# Side-chain replacements in a minibinder designed against CheW

The target was the chemotaxis protein CheW from Lachnospiraceae.

Target sequence: MEDIKPIIFKLNNEEYGIDISLVNAIEPAQHTVRIPNAPNHIKGIINLRGEIIPVFSLRSKFNLPEAQEDNIERKIIVTNIKKMPIALEVDMVSEIQSIDKMNITDVPPIVKSYDTLYIKSIAKVDSNIVIILNTEKLMSDEEQDNIAVFMENQ

Starting binder sequence: MIEEIKKLLKKAPKNSPAIAFIIAYVIAKEQGFEITDEQFKYYASNEENLYEFFREVYKFIEEKQ

The two are predicted to dock like this:
């Protein structure tokens, strides 16, 4: 198991991490254009410097309560999933930390069920738990196909 | 130490049962809590069984004190 260097962010007071090598940009949250009949977990689209990017709701995917509408510290983490740029809306970005492999526990295969493939590992940082995401597993193959078709029509 | 484990369990996602289950399972397994694949499937099958899992993990942790 190797050390990791995630960008750490918050959703509903819990900490999550995405390897910094997978992050293209971190931007302040901006007005999302809502579109009828958007695929599951797609909040809408944004225009980021001329590029139209779908906004994927991690809160929806993780079955978390909706964010307060007037927050404040929300950010967009832009990443690529199978070569498609995706904006992940988060409550707050904390910082980037290197985490020793001794503080990282991989999720055992039996735990990687149909609803949790997106969890790569659990890290301990100080007295907190950080859920390290596998971004390539955030979307099922069906979800990715639906989003790709959706984006072709935008 | 048990108190450290209790702190970790409190930081699991409150409204995401699947994530909470995985965190509790990983932490409990690190402390020597063992379940079979069949038990895992049972506990993961619905929220009532997940709640039962949390009680068993908590009981196990308390017994180690």
């Amino acid at each position: 198991m190797e050390d990791i260097k995630p960008i750490i962010f918050k959703l509903n007071n819990e900490e999550y991490g995405i390897d910094i090598s997978l992050v293209n940009a971190i931007e302040p949250a901006q007005h999302t254009v809502r579109i009828p009949n958007a695929p599951n977990h797609i909040k809408g689209i944004i225009n980021l410097r001329g590029e139209i990017i779908p906004v994927f709701s991690l809160r929806s995917k993780f079955n978390l309560p909706e964010a307060q509408e007037d927050n404040i510290e929300r950010k967009i983490i832009v990443t690529n999933i199978k070569k498609m740029p995706i904006a992940l809306e988060v409550d707050m970005v904390s910082e980037i930390q290197s985490i020793d492999k001794m503080n990282i526990t991989d999720v055992p295969p039996i735990v990687k069920s149909y609803d949790t493939l997106y969890i790569k590992s659990i890290a301990k940082v100080d007295s907190n738990i950080v859920i390290i995401l596998n971004t390539e597993k955030l979307m099922s193959d069906e979800e990715q196909d639906n989003i790709a078709v959706f984006m072709e029509n935008q | 130490m048990i108190e450290e484990i209790k702190k970790l369990l409190k930081k699991a996602p409150k409204n995401s049962p699947a994530i909470a289950f995985i965190i509790a399972y990983v932490i409990a397994k690190e402390q020597g809590f063992e379940i079979t694949d069949e038990q895992f499937k049972y506990y993961a099958s619905n929220e009532e069984n997940l709640y039962e899992f949390f009680r068993e993990v908590y009981k196990f942790i308390e017994e180690k004190q």

All structures and binding effects described here were computed, and none was measured.

## L8→F/Y25→W/E30→L

The first variant replaced binder L8 in helix 1 and Y25 and E30 in helix 2. Their contacts were unknown, since the starting design could not be placed reliably on CheW. The predicted effect was negative. The variant's placement was equally uncertain, leaving no structural explanation, and the starting design remained the parent.

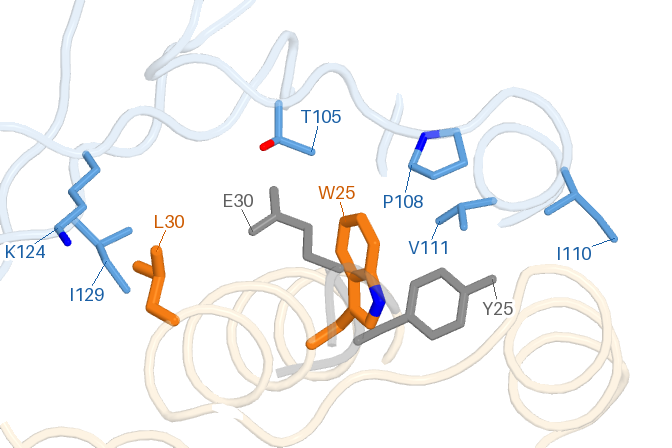
Y25→W/E30→L near CheW T105, P108, I110 and K124, with old side chains in gray, new ones in orange and target residues in blue. Here and below, any dashes link polar atoms that lie close in one sampled model; only those that persist from model to model count as bonds in the text.

## S16→N/D37→E/E62→D

These conservative replacements fell in the loop after helix 1, in helix 3 and in helix 4, all without assignable contacts. Predicted affinity was essentially unchanged. No defined binding mode emerged, and the parent was kept.

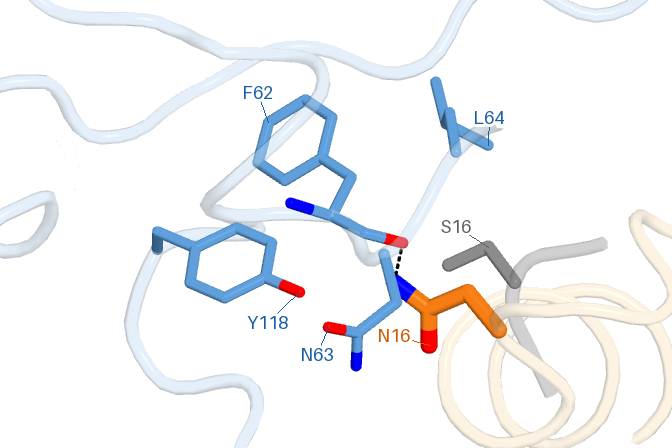
S16→N with CheW F62, N63, L64 and Y118.

## L8→V/N15→Q/S16→A

L8 in helix 1 was shortened, and loop residues N15 and S16 were replaced; none had known partners. The expected effect on affinity was neutral. The binder's position remained unresolved, and the replacements were dropped.

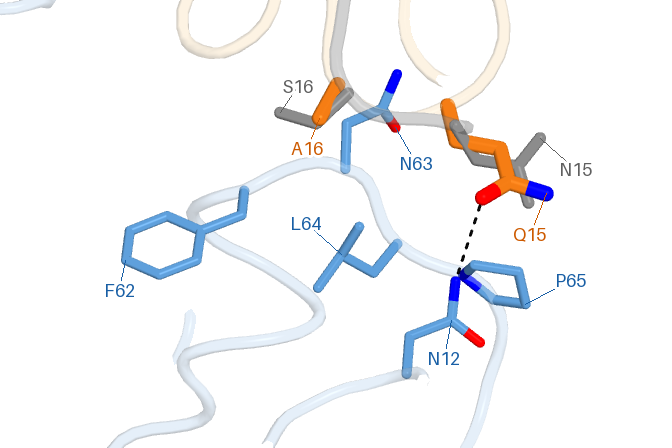
N15→Q/S16→A with CheW N12, F62, N63, L64 and P65.

## I22→N/I27→L

Two helix 2 isoleucines with undetermined contacts became asparagine and leucine. This pair was expected to reduce affinity and was discarded. Polar N22 may have weakened a hydrophobic face of the helix, but no dependable complex was available to check this.

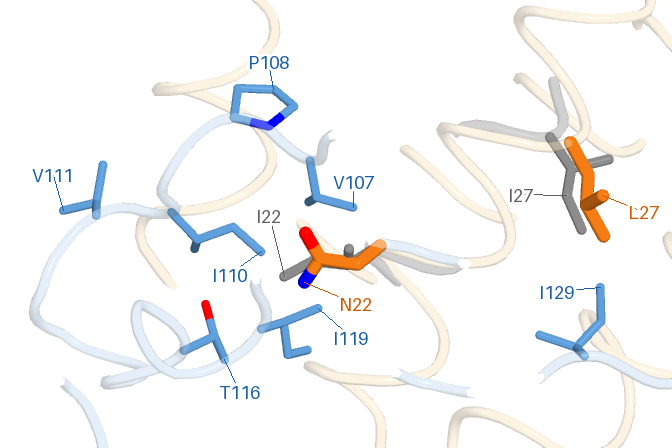
I22→N/I27→L with CheW V107, P108, V111, I119 and I129.

## I23→V/F40→N

Binder I23 in helix 2 and F40 in helix 3, also without established partners, gave way to smaller residues. Predicted affinity fell, and the parent stayed. Both replacements removed nonpolar surface, a possible cause, although the binding mode was still undefined.

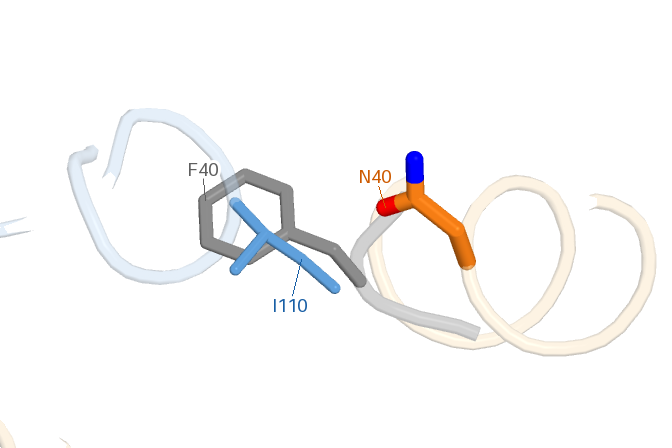
F40→N beside CheW I110, with the parent superimposed on the variant's pose.

## E30→D/D37→E/F40→I

E30 in helix 2 and D37 and F40 in helix 3 were replaced within their chemical classes, again with no parent contacts to compare. The predicted effect was negligible, and the variant was not retained. Its model nevertheless showed a salt bridge from D30 to CheW K124, with E37 against CheW I110 and I40 against CheW V111.

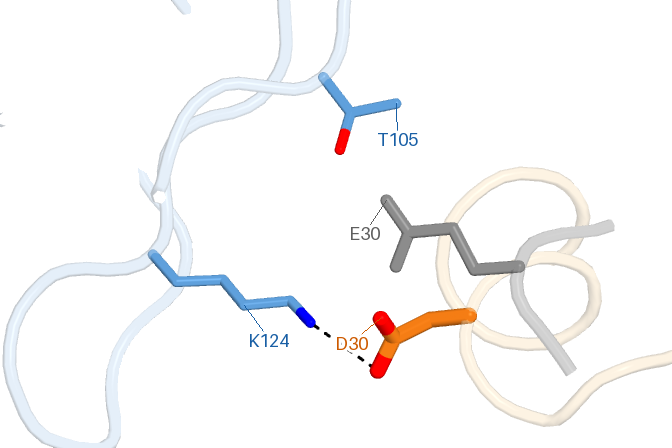
E30→D with CheW T105 and K124.

## L8→E/A12→V/I22→F

This variant put a charge at position 8 and larger side chains at position 12 in helix 1 and position 22 in helix 2. The old residues had no assignable contacts. A loss of affinity was predicted, so the parent was kept. The complex was too uncertain to reveal why.

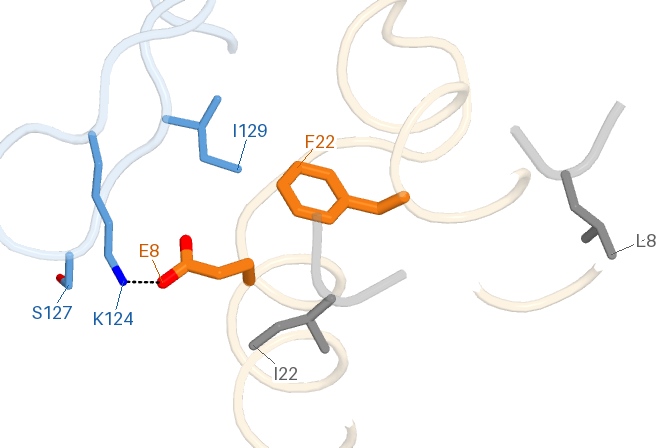
L8→E/I22→F with CheW K124, S127 and I129, the parent being superimposed on the variant's pose.

## K11→R/V26→T/K29→Y

Binder K11 in helix 1 and V26 and K29 in helix 2, all lacking defined partners, became arginine, threonine and tyrosine. The combination was expected to enhance affinity greatly and became the parent.

R11 formed a salt bridge with CheW E14. T26 nestled among CheW T105, V107, P108 and I122, while Y29 lay against CheW P108 and P109. Aromatic rings pair well with prolines, and threonine preserves valine's compact shape while adding a hydroxyl. These features may have helped seat helix 2, although their contributions were not separated.

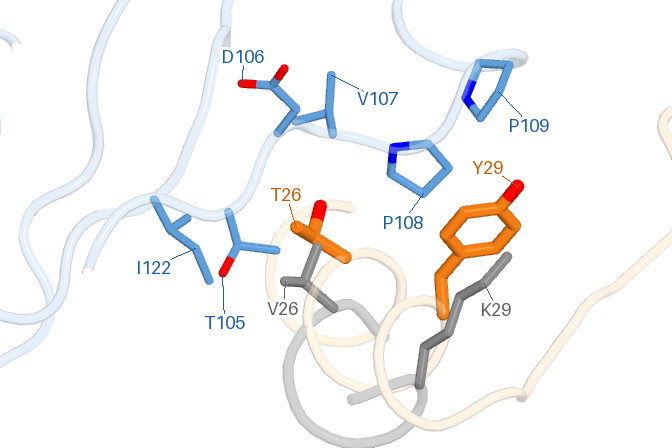
V26→T/K29→Y with CheW T105, V107, P108, P109 and I122.

## L9→I/R11→K/A24→V

L9 in helix 1 and A24 in helix 2 made no persistent contact with the target, whereas R11 paired with CheW E14. Replacing all three had a positive predicted effect, and the variant became the parent. None of the new residues touched CheW consistently, so the contacts did not explain the gain. I9 or V24 may have improved the binder's internal packing.

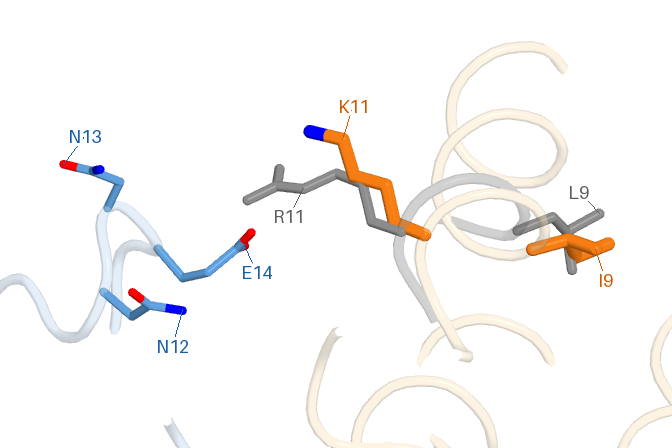
L9→I/R11→K with CheW N12, N13 and E14.

## E4→Q/Y29→M

In the parent, E4 of helix 1 rested on CheW I129, and Y29 covered CheW P108 and P109. The two replacements were expected to reduce affinity and were not kept. Q4 retained its contact and added a hydrogen bond to the CheW S127 backbone. M29, however, only grazed CheW P108, and neighboring T26 lost CheW V107. A flexible chain was probably a poor substitute for the ring over the prolines.

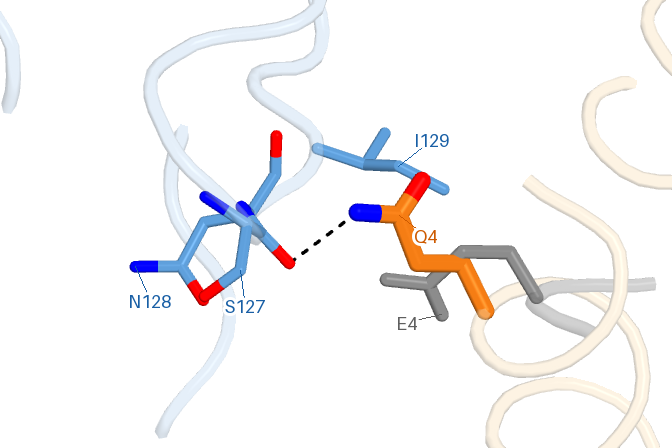
E4→Q with CheW S127, N128 and I129.

## E4→L/A18→L

Leucine replaced both E4, which touched CheW I129, and A18 in helix 2, which had no lasting target contact. Predicted affinity rose, and this variant became the parent.

L4 lay against CheW K124 and I129, and L18 reached CheW L117 and Y118. Binder K7 also gained a hydrogen bond to the CheW S127 backbone. The two leucines plausibly buried more nonpolar surface at separate parts of the site, though neither was tested alone.

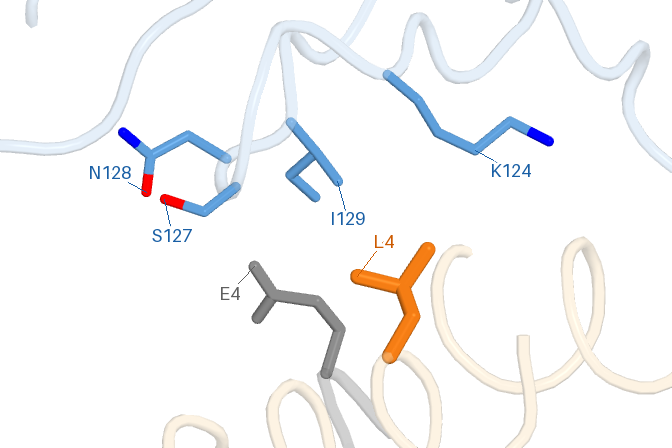
E4→L with CheW K124, S127, N128 and I129.

## K7→Y/K14→R/I19→V

In helix 1, K7 hydrogen-bonded to CheW N128 and the S127 backbone, while K14 brushed CheW N12, E14 and L64. I19 in helix 2 contacted CheW F62, Y118 and I119. The predicted effect of replacing them was negative, and the parent stood. Y7 and R14 made no stable target contacts, and the shorter V19 no longer reached CheW F62. Both the lost hydrogen bonds and the looser packing may have mattered.

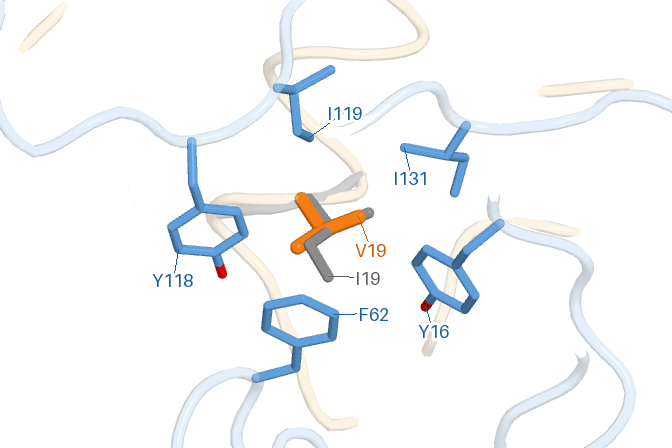
I19→V with CheW Y16, F62, Y118, I119 and I131.

## N15→P/I23→K/K41→R

Loop residue N15 lightly touched CheW E14, I23 sat on CheW I122 and I131, and K41 in helix 3 skimmed CheW Y114. This variant was expected to reduce affinity sharply and was rejected.

K23 gained a salt bridge to CheW E14 and a hydrogen bond to the CheW I129 backbone, but left CheW I122. R41 hydrogen-bonded to CheW Y114, and P15 made only slight contacts. Meanwhile, I19 lost CheW F62 and Y118. A charge among the target's isoleucines probably cost more than the new polar bonds returned, although proline could also have strained the loop.

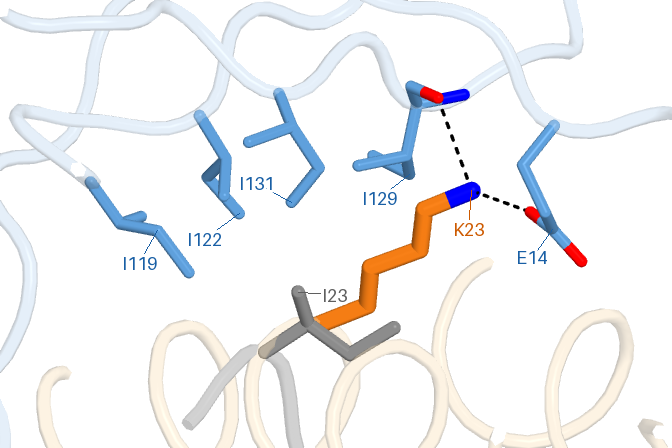
I23→K with CheW E14, I119, I122, I129 and I131.

## K14→R/D37→Y

K14 had only marginal contacts, and D37 in helix 3 leaned on CheW I110. Their replacement brought a large predicted loss of affinity, leaving the parent in place. R14 had no consistent partner, while Y37 touched both CheW I110 and Y114. Elsewhere, L18 lost CheW L117, and K11 lost a salt bridge to CheW E14 that was present in this parent. The bulky ring may have shifted the binder, but R14 could not be excluded as the cause.

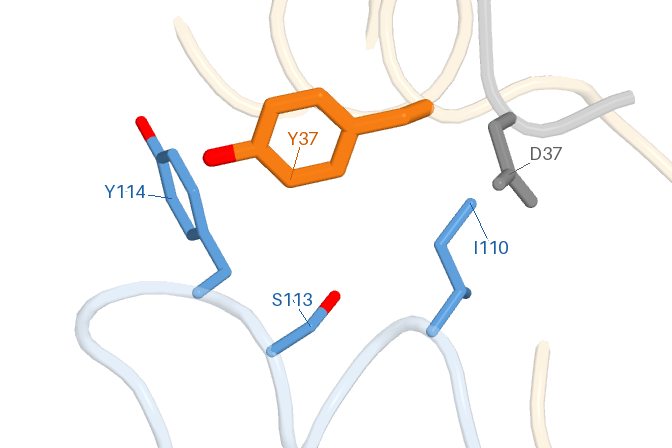
D37→Y with CheW I110, S113 and Y114.

## I19→Y/Y29→W/E30→S

These replacements all fell on helix 2. I19 contacted CheW F62, Y118 and I119, Y29 covered the two prolines, and E30 made a hydrogen bond to CheW T105 and a salt bridge to CheW K124. The predicted effect was strongly negative, and the variant was discarded.

W29 kept both proline contacts, but Y19 was redirected toward CheW E14, Y16 and I131. S30 lost both polar bonds. Tyrosine was probably too large for the isoleucine's site, and serine lacked the reach and charge of glutamate.

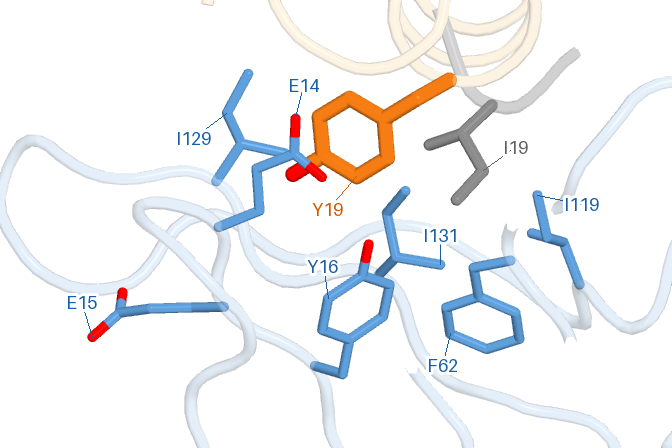
I19→Y with CheW E14, Y16, F62, I119 and I131.

## I9→T/K11→R

In helix 1, I9 had no regular target partner, and K11 paired with CheW E14. The replacements were expected to leave affinity about the same, so the parent was retained. Neither T9 nor R11 contacted the target steadily, and L4, K7 and L8 each lost a contact. The salt bridge at position 11, which came and went with either basic residue, therefore appeared dispensable.

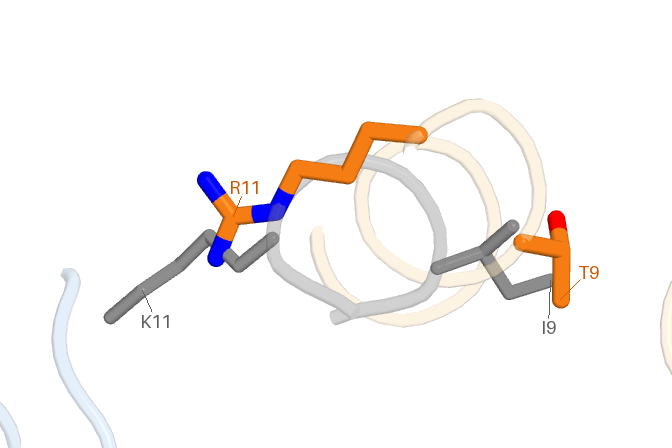
I9→T/K11→R, with the parent superimposed on the variant's pose and no target residue near enough to be drawn.

## L4→Q/I19→Q/I23→A

Three hydrophobic residues were replaced: L4 on CheW K124 and I129, I19 on CheW F62, Y118 and I119, and I23 on CheW I122 and I131. Affinity was predicted to decline, and the variant was set aside. Q4 kept both partners, Q19 contacted CheW Y16, F62, I119 and I131 and hydrogen-bonded to CheW Y118, and A23 lost CheW I131. Burying polar amides and shrinking position 23 likely made the packing less favorable.

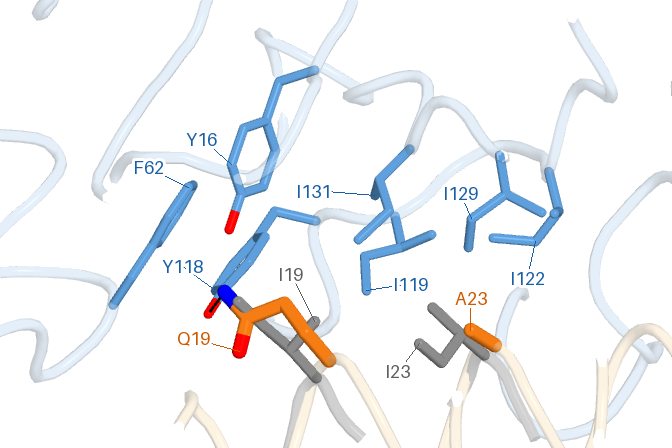
I19→Q/I23→A with CheW Y16, F62, Y118, I119, I122 and I131.

## I27→M/Y29→R/E30→I

On helix 2, I27 touched CheW I122, Y29 lay on CheW P108 and P109, and E30 bonded to CheW T105 and K124. This set was expected to reduce affinity substantially and was not adopted. M27 moved to CheW I129, R29 held only CheW P108, and I30 touched CheW T105 without either polar bond. Losing the aromatic ring and the carboxylate together probably loosened this end of the helix.

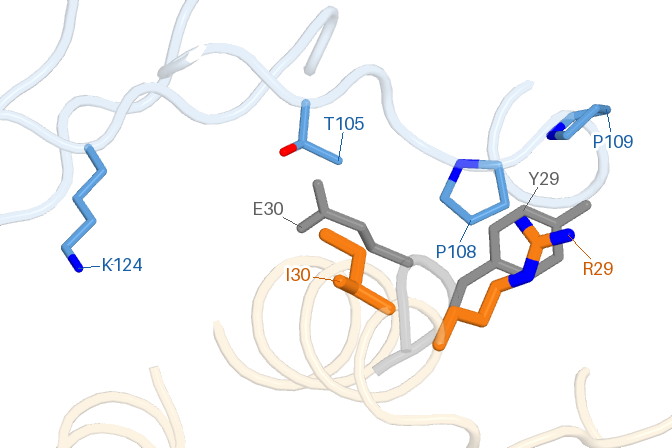
Y29→R/E30→I with CheW T105, P108, P109 and K124.

## P13→M/A20→M

Methionine replaced P13 in helix 1 and A20 in helix 2, neither of which touched the target persistently. The predicted effect was negative, and the parent was kept. M13 found no partner and M20 only brushed CheW E14, while L4, K7 and L18 each lost a contact. Added bulk or the loss of proline may have altered how the two helices sat together.

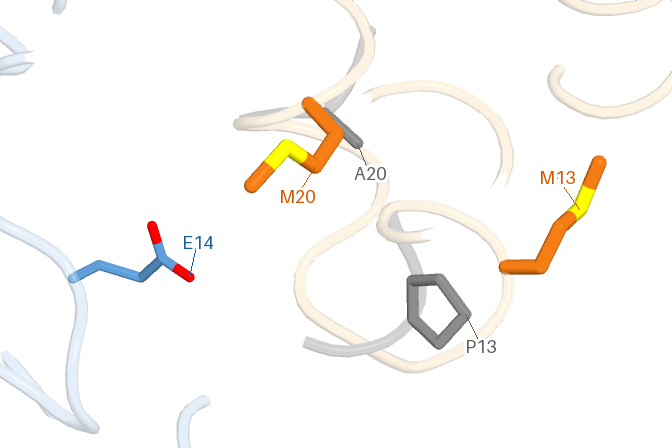
P13→M/A20→M with CheW E14.

## The best design and what CheW favors

The best design carried E4→L/L9→I/A18→L/A24→V/V26→T/K29→Y. It had a confidently modelled interface and was expected to bind far more strongly than the starting design.

Final binder sequence: MIELIKKLIKKAPKNSPLIAFIIVYTIAYEQGFEITDEQFKYYASNEENLYEFFREVYKFIEEKQ

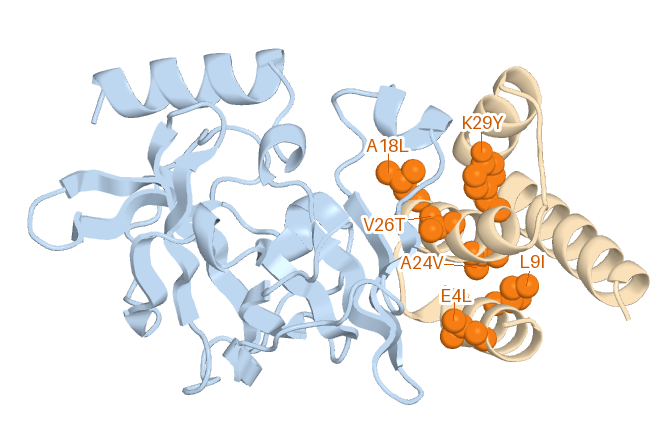
The final complex, with CheW in pale blue, the binder in pale orange and side chains that differ from the start as orange spheres.

The predictions favored a largely hydrophobic interface carried by binder helix 2, although every preference was inferred from combined replacements. Medium-sized aliphatic residues suited positions 18, 19, 22, 23 and 27, which covered CheW F62, V111, L117, Y118, I119, I122 and I131. Compact T26 fitted beside CheW T105, V107 and P108, and tyrosine was preferred at position 29, over CheW P108 and P109. Position 30 favored an acidic residue able to reach CheW K124.

On the flanks, the predictions favored leucine at position 4, beside L8 on CheW I129, and lysine at position 7 for hydrogen bonds to CheW S127 and N128. F40 in helix 3 covered CheW I110, V111, Y114 and L117.

They disfavored variants with polar, charged or smaller residues at positions 19 and 23, tyrosine at 19 or 37, or no ring at 29. New hydrogen bonds and salt bridges did not rescue predicted affinity when nonpolar packing was lost with them.